The binder covers a mostly helical surface of a HEPN domain-containing protein from Bacillaceae, where aromatic and aliphatic side chains lie among polar and charged ones. It is a nanobody of 125 residues, touching the target mainly through its three CDR loops. All structures and outcomes here are model predictions, and experiments might show otherwise.

Target sequence: MIKNLDSLILSNNFEDAKRLVESIDFKTFSEEILYNAYNNCSIIYYSFLNYLLIENETSKIHDLAFSLLVNPLSHLEGAYNSALYHALRSVELTNRKDVGSLENLLFLNTIPDKLISDEEAIKICKEILKLDNKNELAKESLSELLQN

Starting nanobody: QVQLVESGGGSVQAGGSLRLSCVASGDTFLLVIMGWFRQAPGKEREGVAALFPFTGKTYYADSVKGRFTVSLDNAKNTVYLQMNSLKPEDTALYYCAATRYLLALEEGLLGYFYWGQGTQVTVSA

Backbone model:
Amino acid sequence: MIKNLDSLILSNNFEDAKRLVESIDFKTFSEEILYNAYNNCSIIYYSFLNYLLIENETSKIHDLAFSLLVNPLSHLEGAYNSALYHALRSVELTNRKDVGSLENLLFLNTIPDKLISDEEAIKICKEILKLDNKNELAKESLSELLQN
Amino acid sequence: QVQLVESGGGSVQAGGSLRLSCVASGDTFLLVIMGWFRQAPGKEREGVAALFPFTGKTYYADSVKGRFTVSLDNAKNTVYLQMNSLKPEDTALYYCAATRYLLALEEGLLGYFYWGQGTQVTVSA
């Protein structure tokens, strides 16, 4: 646990929080954000990630925002639609060459609203397989999608 | 990309114990569930135990409650399954599994899990 990060975010000291984040590795930062979001379910963590994105837009922060929205904050109205935005931005920023961001986008085909259509999911599965021809998620998803 | 490698399987007499290990590598920071599934011959793959790293919450199938314990060594990215009081019915191929999506466990979306290759556990009467 990074003792000061959560208190800075909760007290709306985002600039000081950003400087602290710049001094730690992304894995540690991501774990701290998600851990605290599971604990208190506050929207302020999403606000902080958007603060970082305005300062310097990166696919890694979009991926973290996606995880925040579909996991600890998934109960909030509009969470999956907001996650779609972040998945699309991450895929664009990585020029559709990052398997992880494509998998996030594909995941949105599995929810009842099917924010990613079956047709688009088939295309995404094929893109993933071009990048990683042994990817089991894409193979299984493609097989199921083609049966329907 | 996440890779999962299991170890610790083997043969044991009923009443015995085994400890399975699973080392996760790659982008493990996104994993919100880690755990164990098993598949006996002629049966569907079933969940055995799961651990939610960010909350510490654990889940166990009714058939293993009180006998199996799942745990995590976060520093080593290693999840364990301690299996005590083993029964012939526990014979199966045991898979380490992990996912980035809570919904994948809730809705049984097995395609959205990363899977290990499996380790065989055989319990003789």

Numbering runs sequentially along each chain and follows no antibody scheme. Every swap is in the binder, and each trial is made from, and compared with, the best design so far.

Trial 1. In CDR3, Leu102 rests against the target's Tyr38 and Asn71, with a backbone hydrogen bond to Asn71, while Glu106 has no lasting contact. Would you expect swapping leucine 102 to valine and glutamate 106 to arginine to help engagement?

Result: No, it is predicted to hinder engagement greatly, and no reliable pose emerges. Shorter, branched valine may fit poorly, but the charge reversal could also be responsible.

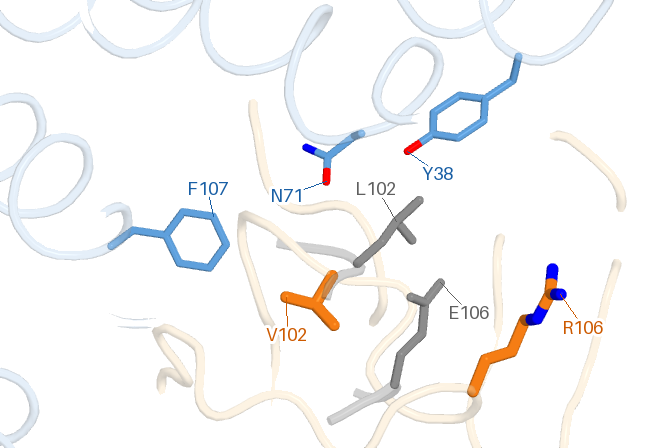
Leucine 102 to valine and glutamate 106 to arginine, overlaid on the earlier pose near Tyr38, Asn71 and Phe107, with old side chains gray, new ones orange and target residues blue. Here and below, any dashes link polar atoms that lie close in one sampled model; the text goes by what most predictions agree on, which may be fewer bonds.

Trial 2. Phe54 in CDR2 lies against the target's Glu31, Leu34, Tyr35 and Tyr38, and Leu102 meets its Tyr38 and Asn71. What does swapping phenylalanine 54 to isoleucine and leucine 102 to phenylalanine do to affinity?

Result: It leaves predicted affinity about the same. Ile54 loses only Glu31, Phe102 retains just the backbone bond, and the binder's Leu30 gains the target's Asp63. Both sites seem to tolerate another sizeable hydrophobic residue, though opposing effects could cancel.

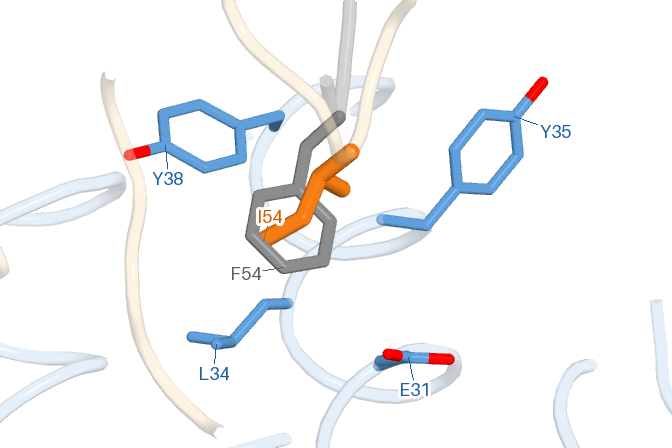
Phenylalanine 54 to isoleucine, with the target's Glu31, Leu34, Tyr35 and Tyr38.

Trial 3. Phe54 still covers the target's patch of Glu31, Leu34, Tyr35 and Tyr38. Would swapping phenylalanine 54 to tyrosine help or hurt the interaction?

Result: Help, according to the prediction, and Tyr54 is carried forward. It touches the same residues, so the contacts do not explain the gain. A ring with a hydroxyl may suit this partly polar patch.

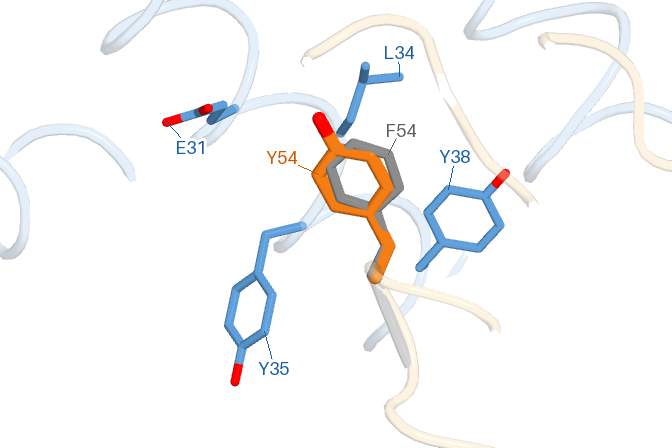
Phenylalanine 54 to tyrosine, with the target's Glu31, Leu34, Tyr35 and Tyr38.

Trial 4. Leu102 nestles against the target's Tyr38 and Asn71 and bonds to Asn71 through its backbone. Does binding rise after swapping leucine 102 to glycine?

Result: No, predicted binding falls steeply, with no dependable pose. Glycine removes the side chain and adds flexibility, so bulk here probably steadies the loop against the target.

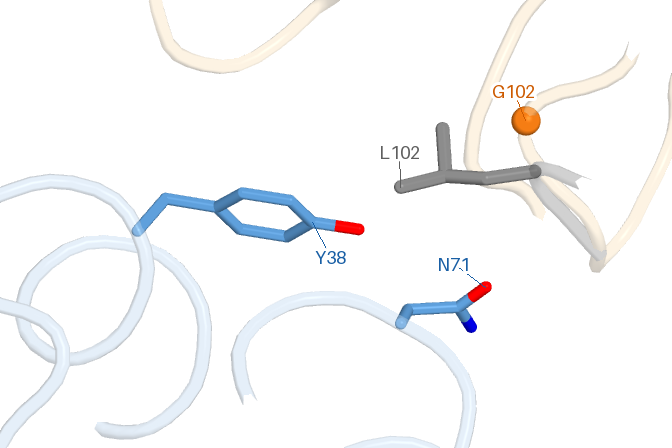
Leucine 102 to glycine, overlaid on the earlier pose beside the target's Tyr38 and Asn71.

Trial 5. In CDR3, Arg100 forms a salt bridge with the target's Glu103 and a backbone bond to its Asn71, while Gly111 only grazes its Leu137 and Glu140. Is swapping arginine 100 to lysine and glycine 111 to leucine an upgrade or a downgrade?

Result: A predicted upgrade, and both swaps are carried forward. Lys100 keeps those interactions and adds hydrogen bonds to the target's Asn104 and Gly100 backbone. Leu111 settles against the target's Glu140, and the binder's Asp27 gains a salt bridge to the target's Lys60. Lysine may fit its polar site more neatly and leucine may fill a gap, but their contributions cannot be separated.

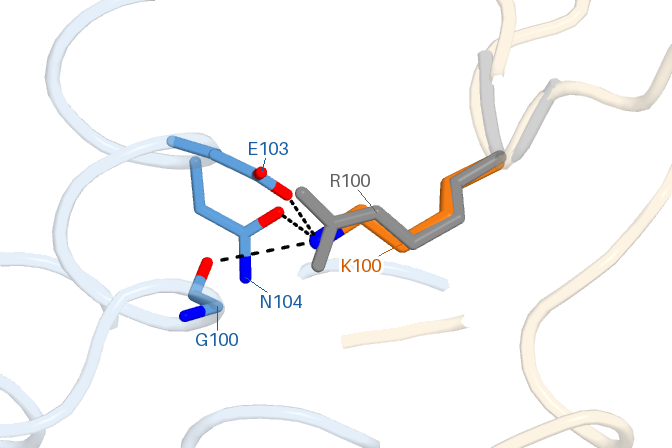
Arginine 100 to lysine, with the target's Gly100, Glu103 and Asn104.

Trial 6. Leu110 in CDR3 makes no persistent contact with the target. Would you expect swapping leucine 110 to arginine to help engagement?

Result: No, modelled engagement is far worse, and the binder cannot be placed with confidence. The contacts do not explain this. Perhaps leucine supports the loop's own shape.

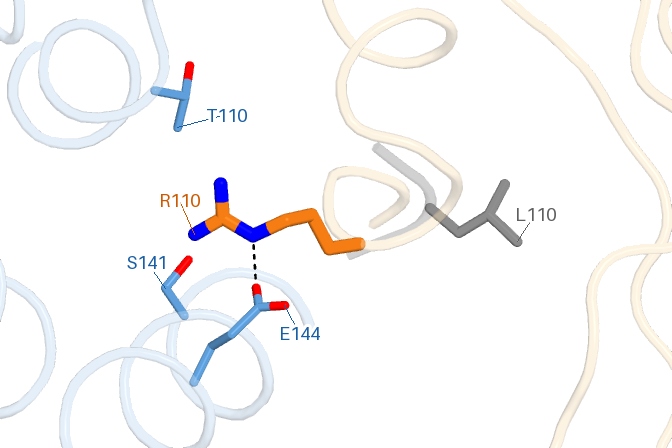
Leucine 110 to arginine, with the target's Thr110, Ser141 and Glu144.

Trial 7. Tyr112 in CDR3 covers the target's Leu106, Phe107, Thr110 and Leu137, and hydrogen bonds to the Leu106 backbone. What does swapping tyrosine 112 to methionine do to affinity?

Result: Computed affinity hardly moves. Met112 covers the same patch without the hydrogen bond. Nearby, the binder's Tyr101 and Leu111 gain contacts, while its Leu109 leaves the target's Thr110. Hydrophobic coverage appears to matter more than the bond.

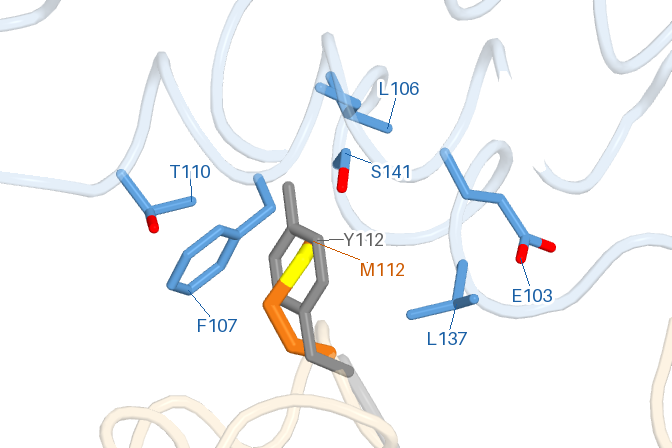
Tyrosine 112 to methionine, with the target's Leu106, Phe107, Thr110 and Leu137.

Trial 8. Phe29 in CDR1 leans on the target's Phe26, Lys27, Ser30 and Glu31, while Leu110 has no stable partner on the target. Would swapping phenylalanine 29 to serine and leucine 110 to arginine help or hurt?

Result: Hurt, and heavily, in a prediction that yields no trustworthy pose. Serine gives up a broad ring surface, but Arg110 alone produces a similar drop, so the effect of Ser29 is unknown.

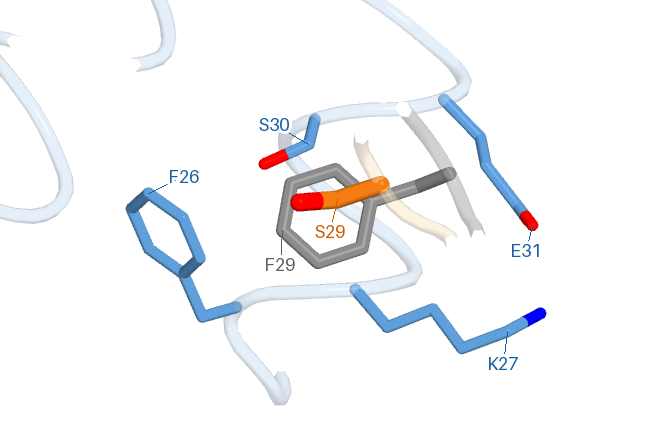
Phenylalanine 29 to serine, overlaid on the earlier pose near the target's Phe26, Lys27, Ser30 and Glu31.

Trial 9. Tyr101 in CDR3 contacts the target's Phe66 and Phe107 and hydrogen bonds to its Asn104. Does binding rise after swapping tyrosine 101 to aspartate?

Result: No, it is expected to fall sharply, and the pose becomes uncertain. A short, charged side chain is probably a poor substitute for a ring beside these phenylalanines.

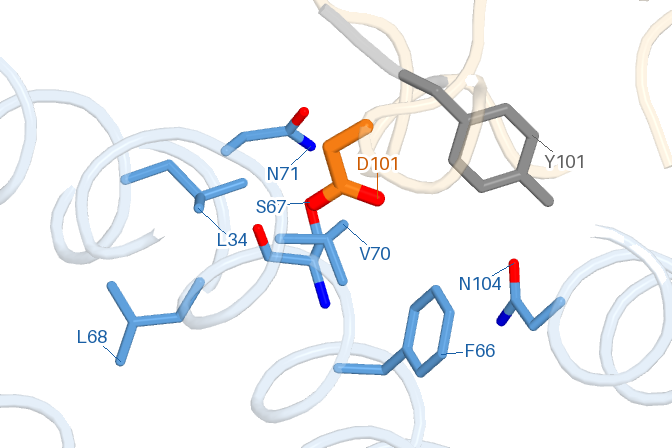
Tyrosine 101 to aspartate, overlaid on the earlier pose near the target's Phe66, Asn71 and Asn104.

Trial 10. Thr55 in CDR2 touches the target's Tyr38, and Leu111 touches its Glu140. Is swapping threonine 55 to phenylalanine and leucine 111 to methionine an upgrade or a downgrade?

Result: Neither; it is a predicted sideways move. Phe55 still meets Tyr38, while Met111 spreads across the target's Leu137, Glu140, Ser141 and Glu144. The extra contacts may be too exposed to add much.

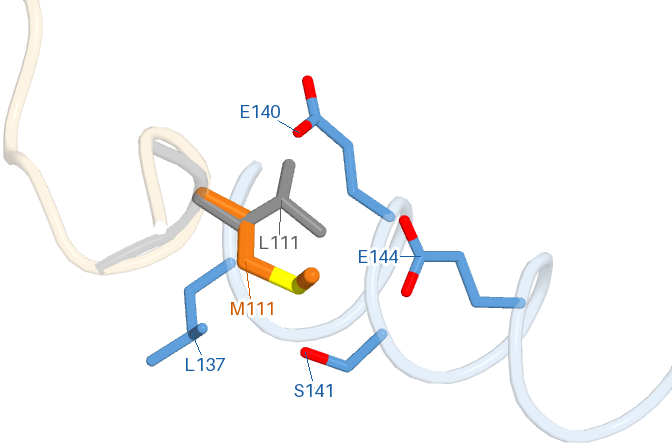
Leucine 111 to methionine, with the target's Leu137, Glu140, Ser141 and Glu144.

Trial 11. Val32 in CDR1 and Leu102 both sit against the target's Tyr38 and Asn71. Would you expect swapping valine 32 to asparagine and leucine 102 to methionine to help engagement?

Result: No, predicted engagement seems unaffected. Asn32 keeps both contacts and adds a hydrogen bond to Tyr38. Met102 loses Tyr38 but keeps its contact and backbone bond with Asn71. Methionine plausibly supplies enough bulk, and the new bond may merely replace one to water.

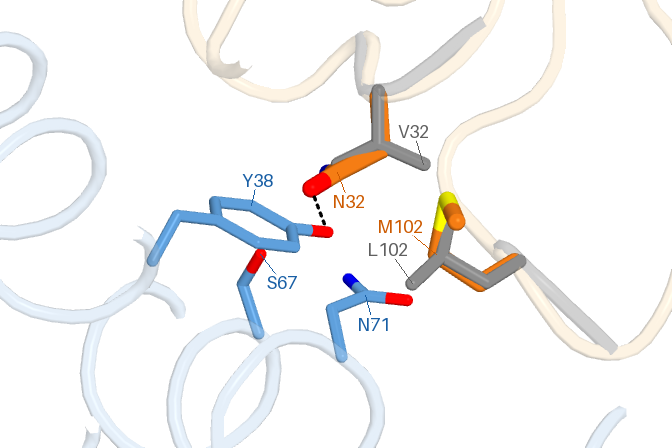
Valine 32 to asparagine and leucine 102 to methionine, with the target's Tyr38, Ser67 and Asn71.

Trial 12. Leu111 rests on the target's Glu140, and Tyr114 in CDR3 lies against and hydrogen bonds to its Glu103. What does swapping leucine 111 to tryptophan and tyrosine 114 to glutamine do to affinity?

Result: It greatly reduces predicted affinity, leaving no convincing pose. Tryptophan may be too bulky, or glutamine may fail to replace the ring against Glu103. Neither swap is tested alone.

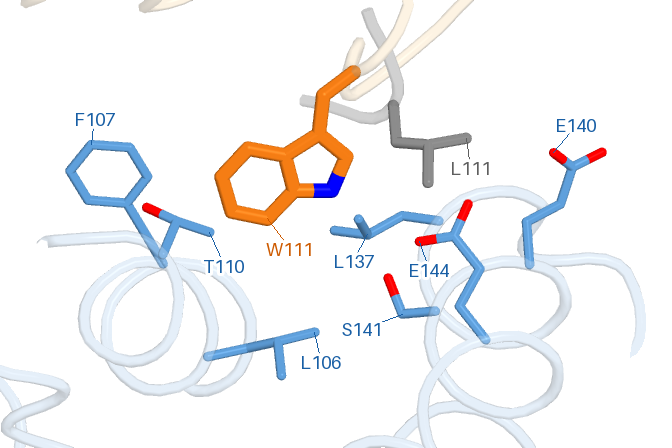
Leucine 111 to tryptophan, overlaid on the earlier pose near the target's Leu137, Glu140, Ser141 and Glu144.

Trial 13. Tyr101 pairs ring contacts to the target's Phe66 and Phe107 with hydrogen bonds to its Asn104. Would swapping tyrosine 101 to arginine help or hurt?

Result: Hurt severely, by prediction, with no settled placement. Since both charges fare poorly, the site probably favors a neutral aromatic side chain.

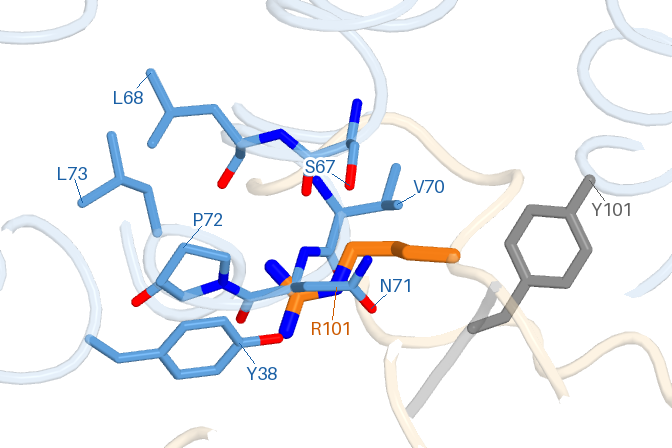
Tyrosine 101 to arginine, overlaid on the earlier pose near the target's Tyr38, Ser67, Val70 and Asn71.

Trial 14. Gly108 in CDR3 has no consistent contact with the target. Does binding rise after swapping glycine 108 to arginine?

Result: No, computed binding stays roughly flat. Arg108 finds no lasting partner either and probably points into solvent.

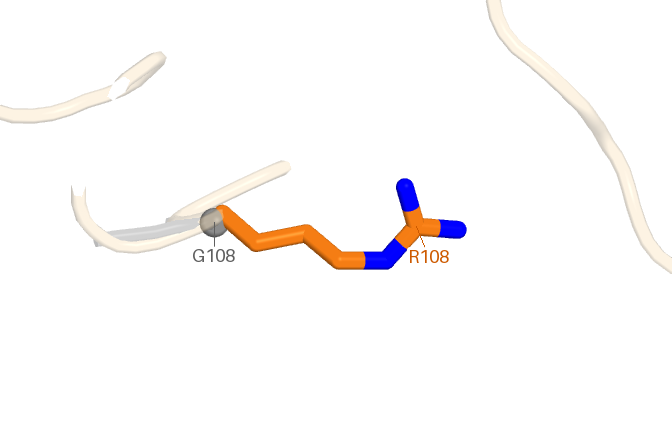
Glycine 108 to arginine, with no target residue close enough to draw.

Trial 15. Tyr112 spans the target's Leu106, Phe107, Thr110 and Leu137 and bonds to the Leu106 backbone. Is swapping tyrosine 112 to tryptophan an upgrade or a downgrade?

Result: Neither, as modelled. Trp112 keeps the same neighbors and the hydrogen bond, suggesting room for a larger ring but no reward for it.

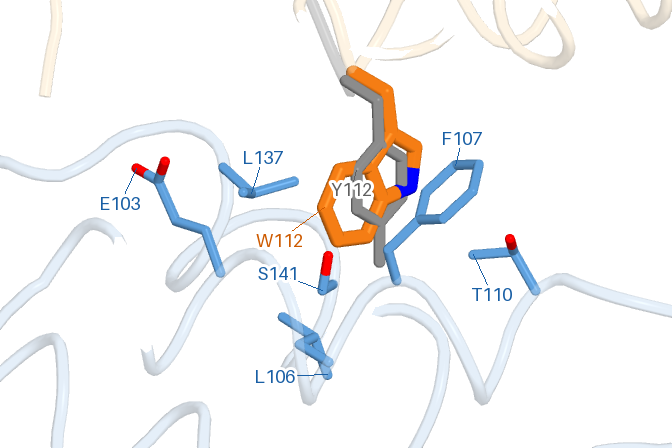
Tyrosine 112 to tryptophan, with the target's Leu106, Phe107, Thr110 and Leu137.

Trial 16. Lys100 bonds with the target's Asn71, Gly100, Glu103 and Asn104, and Leu102 meets its Tyr38 and Asn71. Would you expect swapping lysine 100 to arginine and leucine 102 to threonine to help engagement?

Result: No, it is predicted to hinder engagement greatly. The pose shifts, Arg100 keeps only the Glu103 salt bridge, and Thr102 loses steady contact. The binder's Gln1, Asp27 and Tyr114 also lose interactions. Earlier designs hold their pose with Arg100, so small, polar threonine is the likelier cause, though it is not isolated.

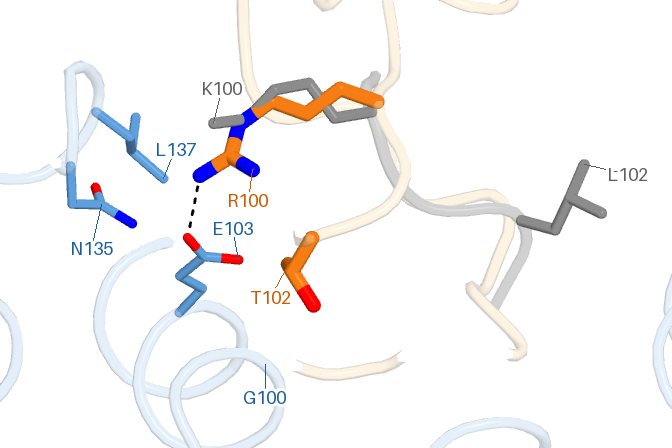
Lysine 100 to arginine and leucine 102 to threonine, with the old binder overlaid on the new pose near the target's Gly100, Glu103, Asn135 and Leu137.

Trial 17. Tyr112 lies on the target's Leu106, Phe107, Thr110 and Leu137, with its hydrogen bond to the Leu106 backbone. What does swapping tyrosine 112 to phenylalanine do to affinity?

Result: Predicted affinity is about the same. Phe112 keeps the patch covered but loses the bond, and the binder's Leu109 leaves the target's Thr110. The hydroxyl appears dispensable.

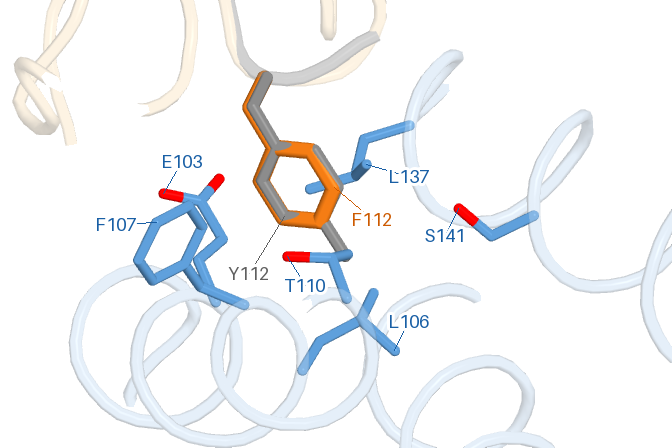
Tyrosine 112 to phenylalanine, with the target's Leu106, Phe107, Thr110 and Leu137.

The overall best design comes from trial 5 and carries phenylalanine 54 to tyrosine, arginine 100 to lysine and glycine 111 to leucine. It is predicted to bind better than the start, with a confidently modelled interface.

Final nanobody: QVQLVESGGGSVQAGGSLRLSCVASGDTFLLVIMGWFRQAPGKEREGVAALFPYTGKTYYADSVKGRFTVSLDNAKNTVYLQMNSLKPEDTALYYCAATKYLLALEEGLLLYFYWGQGTQVTVSA

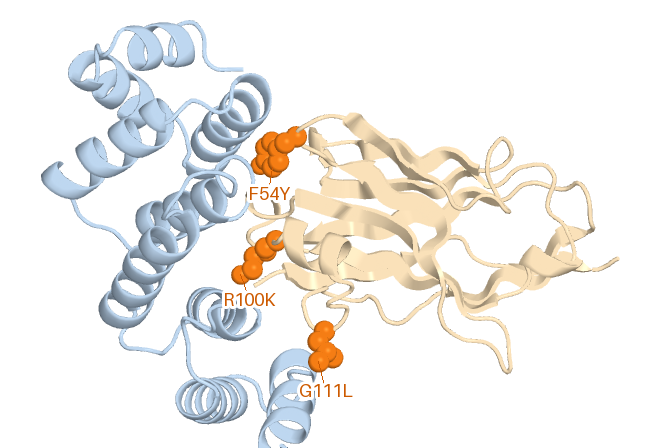
The whole final complex, with the target pale blue, the binder pale orange and side chains that differ from the start as orange spheres.

The predictions favor a binder anchored by CDR3 positions 100 to 102. They favor lysine at 100 beside the target's Glu103 and Asn104 (a gain seen only together with Leu111), tyrosine at 101 against its Phe66 and Phe107, and a sizeable hydrophobic residue at 102 that preserves the backbone bond to its Asn71. Binder position 54 does best with tyrosine, while 112 accepts tyrosine, phenylalanine, tryptophan or methionine on the target's patch around Leu106 and Phe107. The binder's Phe29 and Tyr114 are prudent to keep, although neither is tested alone. The predictions argue against either charge at 101, against glycine and probably valine or threonine at 102, and against arginine at 110, even though the leucine there has no steady contact with the target.